Sequence changes in a minibinder against an Adlercreutzia Rpn family protein

The target is an Rpn family recombination-promoting nuclease/putative transposase from Adlercreutzia.

Target sequence: MPKRFLKFSDRWMFNRVLCEKEVCRKVLRAALGIEVGEITYLNAEQAKEPAAASRGVRMDVFAREGSRVFDIEMQVSPEDRIGRRMRYYQAAIDATELGPGEDYGLLPESFVVFFCATDPFRAGEAVYSIERVCLDAPELVAGDDSHWRVFNASAAEDVAC

Starting binder sequence: DKSSKFALRILLVIVLGRLKRKGRSDINPLLSELYKKLKAKIDSGDTEKIVEAFEKALDEVLD

All structures and effects on binding described here are computational predictions, and none has been measured.

Mutant 1. The binder changes K5->Q, A7->M and I14->T, all in helix 1, leave predicted affinity about the same. M7 reaches target V17, while the smaller, polar T14 stays against target A30 and A31 but loses F115. The backbone hydrogen bonds from binder positions 5 and 6 to target D10 also disappear. Gains and losses may cancel, and the starting design remains the running best.

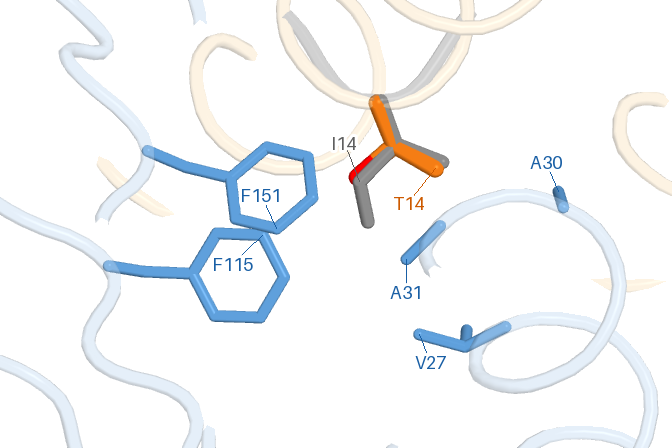
I14->T near target A30, A31 and F115, with the old side chain gray, the new one orange and target residues blue. Only one of the repeated predictions is pictured each time, with dashes for its possible hydrogen bonds; the text goes by what most predictions agree on, which may be fewer bonds.

Mutant 2. Together, F6->T, R9->Q and I10->R in helix 1 are strongly disfavored by the calculation. Originally, F6 fills a target site that includes M74, V76 and F115, R9 forms a salt bridge with target E157, and I10 lies against target F14 and F115. None of the replacements holds a lasting contact, and the binder shifts. Polar groups probably suit the hydrophobic sites poorly, although the changes cannot be judged separately.

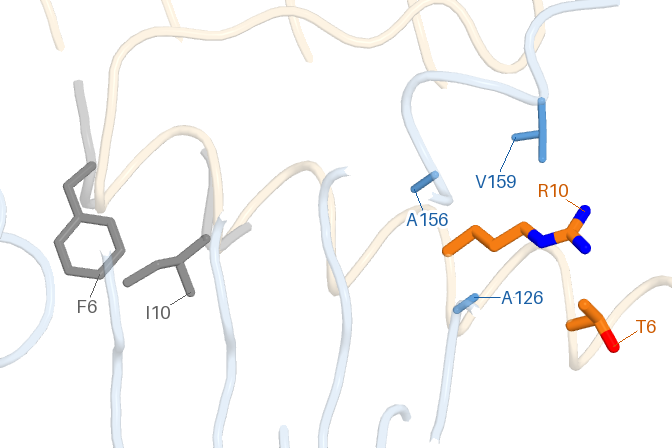
F6->T and I10->R with target A126, A156 and V159, the old binder superimposed on the new pose.

Mutant 3. K5->D has little effect on predicted affinity and is not retained. The backbone hydrogen bond from this helix 1 position to target D10 is lost, and the aspartate finds no stable partner. Neither that bond nor the positive charge appears essential.

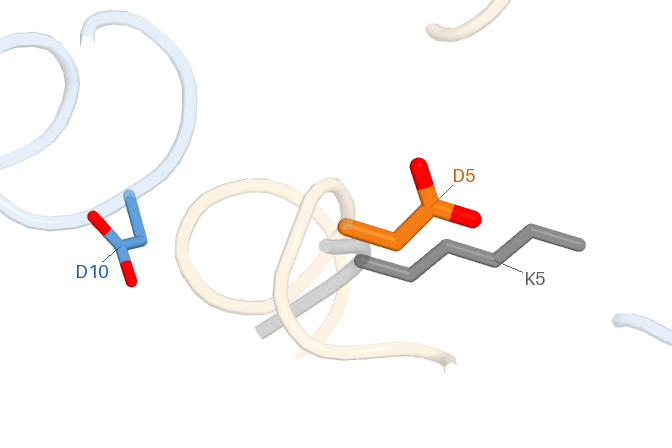
K5->D beside target D10.

Mutant 4. The calculation is indifferent to F6->L, so the running best stands. Leucine keeps the backbone hydrogen bond to target D10 and the packing against M74, V76 and A117, while giving up Q75, F115, C116 and A153. A sizeable aliphatic group apparently fills enough of this site to substitute for the ring.

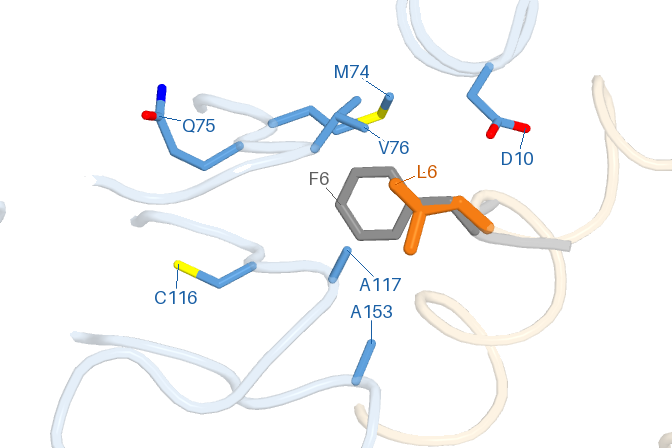
F6->L among target D10, M74, V76 and A117.

Mutant 5. With L12->V in helix 1, predicted affinity is much lower. L12 only grazes target A156, whereas valine packs against it. Elsewhere, binder K5 and F6 lose their backbone hydrogen bonds to target D10, and binder L16 leaves target A126. Mutant 1 tolerates losing those bonds, so the contacts do not readily explain the drop. The β-branched valine may disturb the helix or its seating.

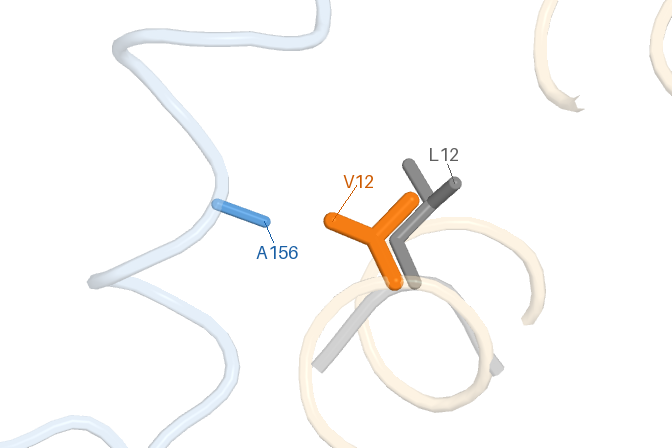
L12->V next to target A156.

Mutant 6. Combining K5->E and A7->E in helix 1 with T47->E in helix 3 is neutral in the calculation, and none is kept. E5 loses contact with target D10, and E7 stays against target M13 and F14 while trading D10 for R11. Where T47 simply rests on target R16, E47 forms a salt bridge with it and touches target W12. The added charge pair brings no net benefit in this combination.

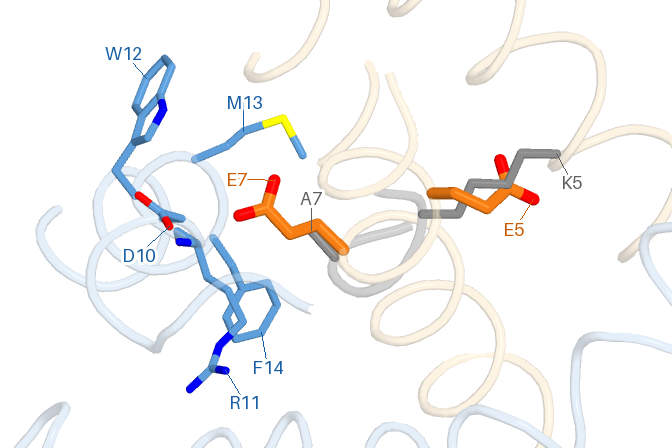
A7->E and K5->E near target D10, R11, M13 and F14.

Mutant 7. L12->F, Y35->R and L62->Y, one in each helix, are predicted to destabilize the complex markedly. F12 moves from the edge of target A156 to V159 and A160, and R35 adds target C161 to the existing A160 contact. Y62 keeps target R29 and hydrogen-bonds to E35, but abandons K26 and A30. Lost leucine packing or poorly accommodated rings could outweigh the new contacts, but no single change can be blamed.

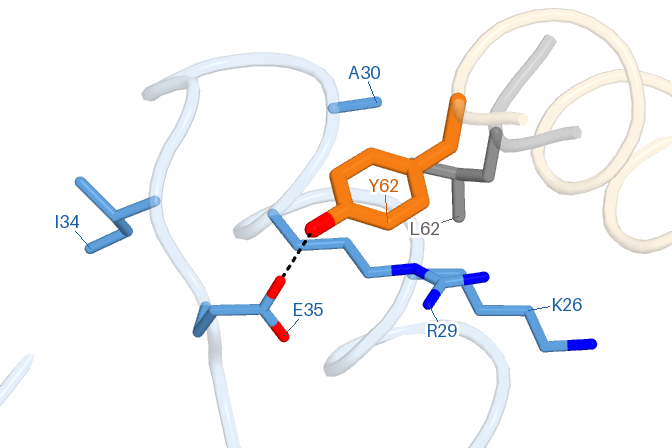
L62->Y with target K26, R29, A30 and E35.

Mutant 8. Predicted affinity is essentially unchanged by T47->P, which is not carried forward. Contact with target R16 gives way to packing against target F8 and W12. Proline is often tolerated at the beginning of a helix, which may explain why helix 3 accepts it here.

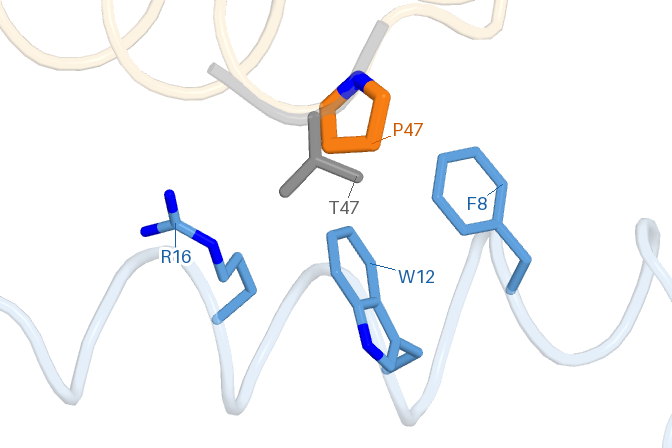
T47->P near target F8, W12 and R16.

Mutant 9. L58->V in helix 3 lowers predicted affinity sharply. Leucine spans target K26 and V27, but the shorter valine reaches only K26. Binder K5 and I42 also lose contacts, as they do in neutral mutants. The likelier causes are therefore the missing hydrophobic contact with target V27 and the weaker helix preference of valine.

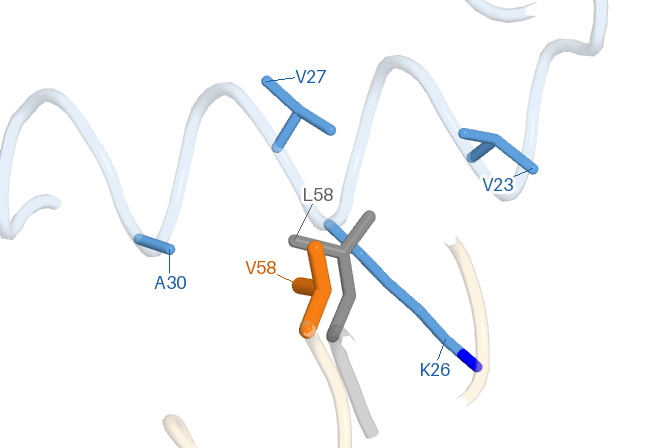
L58->V facing target V23, K26, V27 and A30.

Mutant 10. The calculation heavily disfavors the combination of F6->V, I42->A and D46->Y. In the running best, F6 occupies the site around target M74 and V76, I42 in helix 2 touches target M13, and the loop residue D46 has no regular partner. The mutant cannot be placed reliably on the target, so its contacts are unknown. Shrinking two hydrophobic side chains may compromise both the interface and the fold.

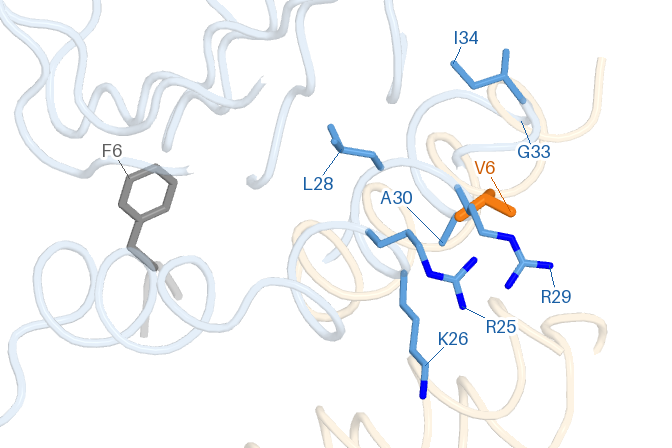
F6->V with target K26, R29 and A30, the mutant superimposed on the earlier design's pose.

Mutant 11. R18->Y in helix 1 is predicted to stabilize the complex and gives a new running best. Both side chains lie against target A30, and the only other difference is that binder F6 loses target F115, so the contacts do not account for the gain. An uncharged ring may cover the small nonpolar alanine better than a flexible arginine does.

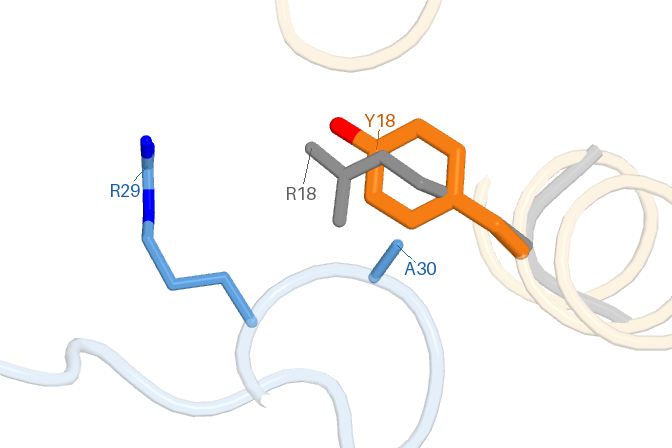
R18->Y beside target R29 and A30.

Mutant 12. On the running best, which now carries Y18, S32->K makes no appreciable difference to predicted affinity and is dropped. Serine at this helix 2 position scarcely reaches target V159, while the longer lysine lies against it. The extra contact seems too peripheral to matter.

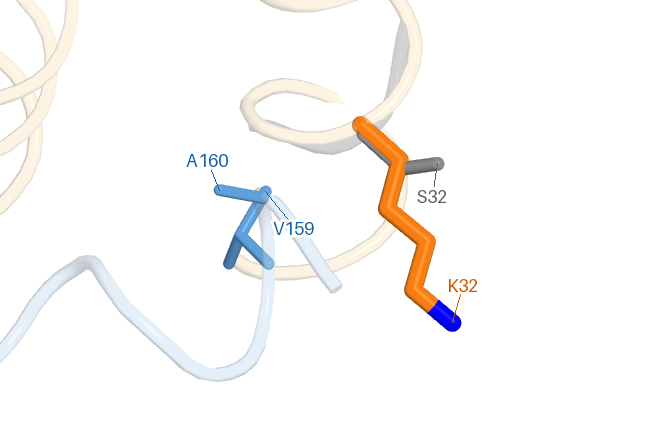
S32->K near target V159 and A160.

Mutant 13. With S3->G, G17->V and K20->R in helix 1, predicted affinity is higher, and all three join Y18 in the running best. G17, which has no side chain, only brushes target V127, whereas valine packs against target A126, V127 and F151. G3 and R20 contact the target only marginally. Binder R21 gains target G33, while binder F6, L12 and I14 lose target A153, A156 and F151, respectively. Filling a hydrophobic gap at position 17 is a plausible explanation, but no mutant isolates it.

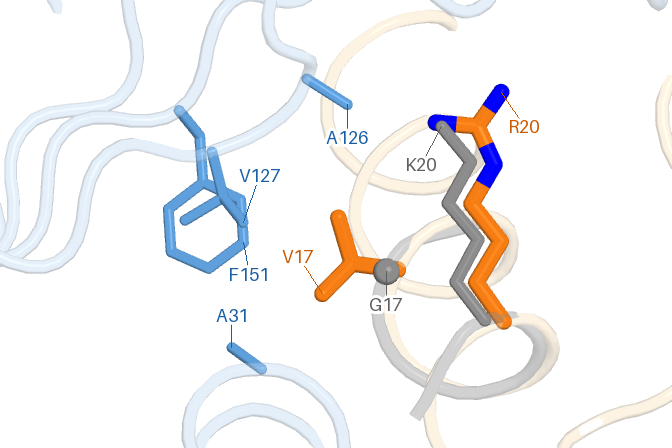
G17->V and K20->R with target A126, V127 and F151.

Mutant 14. A7->G and I14->L in helix 1, with F54->L in helix 3, are disfavored by the calculation. G7 makes a backbone hydrogen bond to target D10 but no longer covers M13 and F14. L14 retains target F115 without A30 and A31, and L54 retains target V17 without F14. Binder E55 also leaves target V23. Thinner hydrophobic packing probably costs more than the hydrogen bond returns.

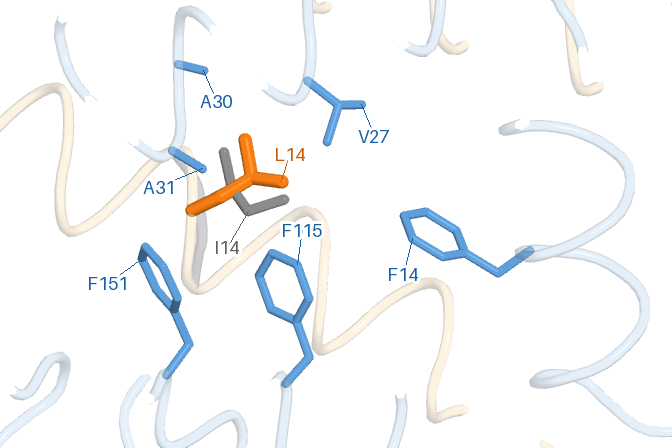
I14->L among target F14, A30, A31 and F115.

Mutant 15. A7->M alone leaves the predicted stability of the complex about level, and alanine is kept. Methionine preserves the contacts with target M13 and F14 and extends to V17, but binder F54 loses target F14. The longer side chain may merely compete for a surface that F54 already covers.

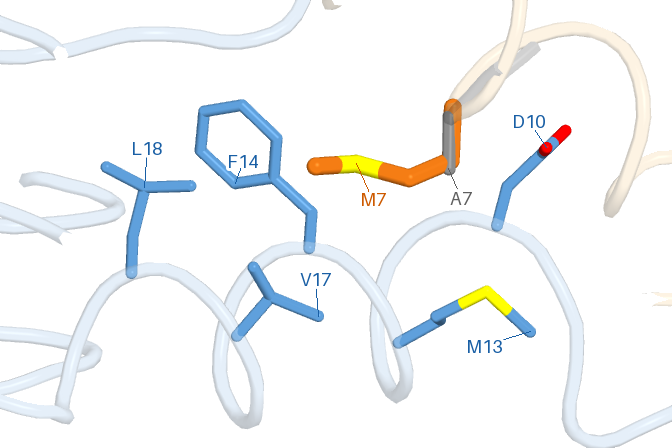
A7->M against target M13, F14 and V17.

Mutant 16. For V13->A, I14->Y and R20->K in helix 1, predicted affinity is far lower. Beforehand, V13 sits on target F151 and A153, I14 fits between target A30, A31 and F115, and R20 just reaches target A126. No dependable binding arrangement emerges afterward. Alanine may leave a cavity and tyrosine may crowd its site, but their effects cannot be separated.

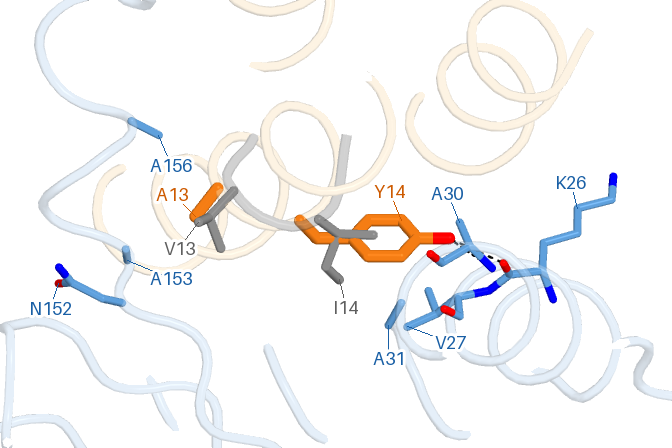
I14->Y and V13->A with target V27, A30, A31 and A153.

Mutant 17. L16->M in helix 1 is neither favored nor disfavored by the calculation, and leucine stays. Methionine maintains the contact with target A155 and adds A156, while binder F6 picks up target R11. Either hydrophobic side chain seems adequate for this alanine surface.

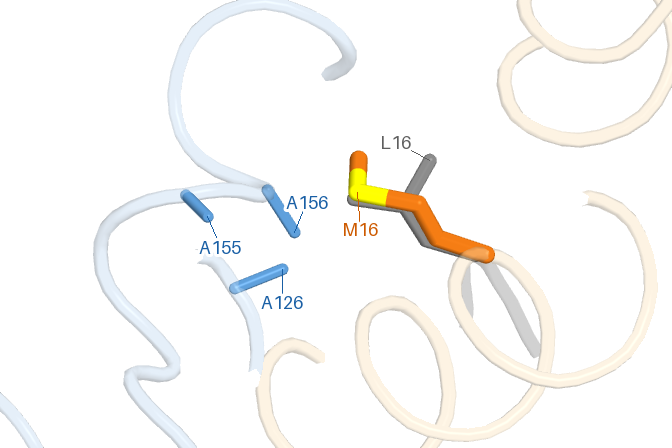
L16->M near target A126, A155 and A156.

Mutant 18. After N28->P in helix 2, predicted affinity is much as before, and the change is not adopted. Asparagine and proline both rest against target V159, suggesting that this contact does not depend on the amide group.

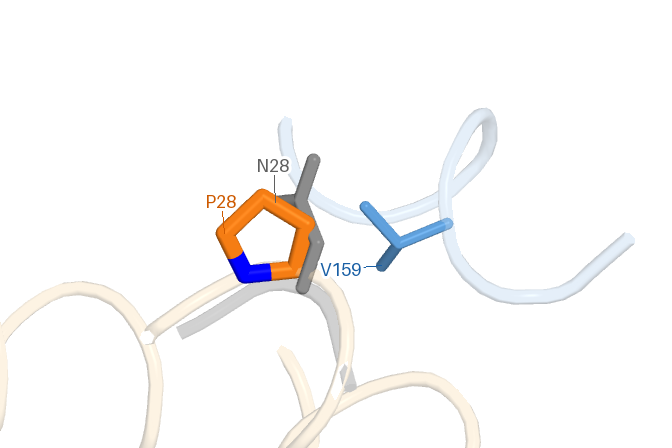
N28->P beside target V159.

The best design overall is mutant 13, which carries S3->G, G17->V, R18->Y and K20->R. Its predicted affinity is higher than that of the starting design, and its interface is modelled with confidence.

Final binder sequence: DKGSKFALRILLVIVLVYLRRKGRSDINPLLSELYKKLKAKIDSGDTEKIVEAFEKALDEVLD

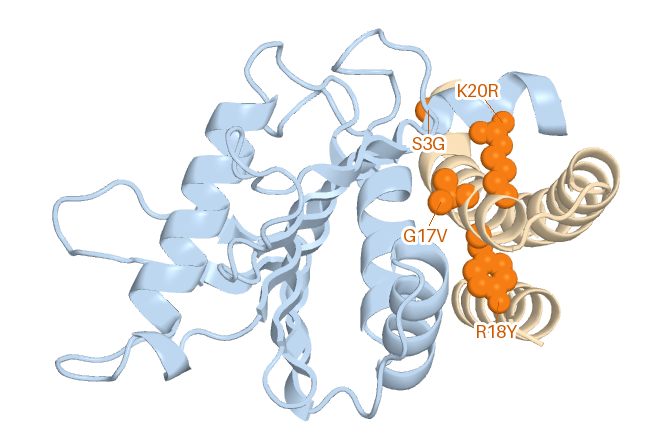
The final complex, with the target pale blue, the binder pale orange and side chains that differ from the start as orange spheres.

The predictions favor a binder that presents a closely fitted hydrophobic face along helices 1 and 3. In helix 1, this means phenylalanine or leucine at position 6 for target M74 and V76, and aliphatic residues at 10, 13 and 14 for the surface formed by target F14, F115, F151, A30 and A31. Tyrosine is favored over arginine at 18, against target A30. Valine at 17 covers target A126, V127 and F151, although its support comes only from a combined change.

In helix 3, the favored design places F54 on target F14 and V17, and leucines at 58 and 62 along target K26 to A30. Salt bridges flank this packing, from binder R9 to target E157 and from binder E55 and D59 to target K26, though none is tested alone. Binder positions 5, 16, 28, 32 and 47 accept the replacements tried without predicted gain.

The calculation argues against valine in place of binder L12 or L58, and against combinations that shrink, crowd or add polarity to the central hydrophobic face. Extra contacts at its margins do not by themselves raise predicted affinity.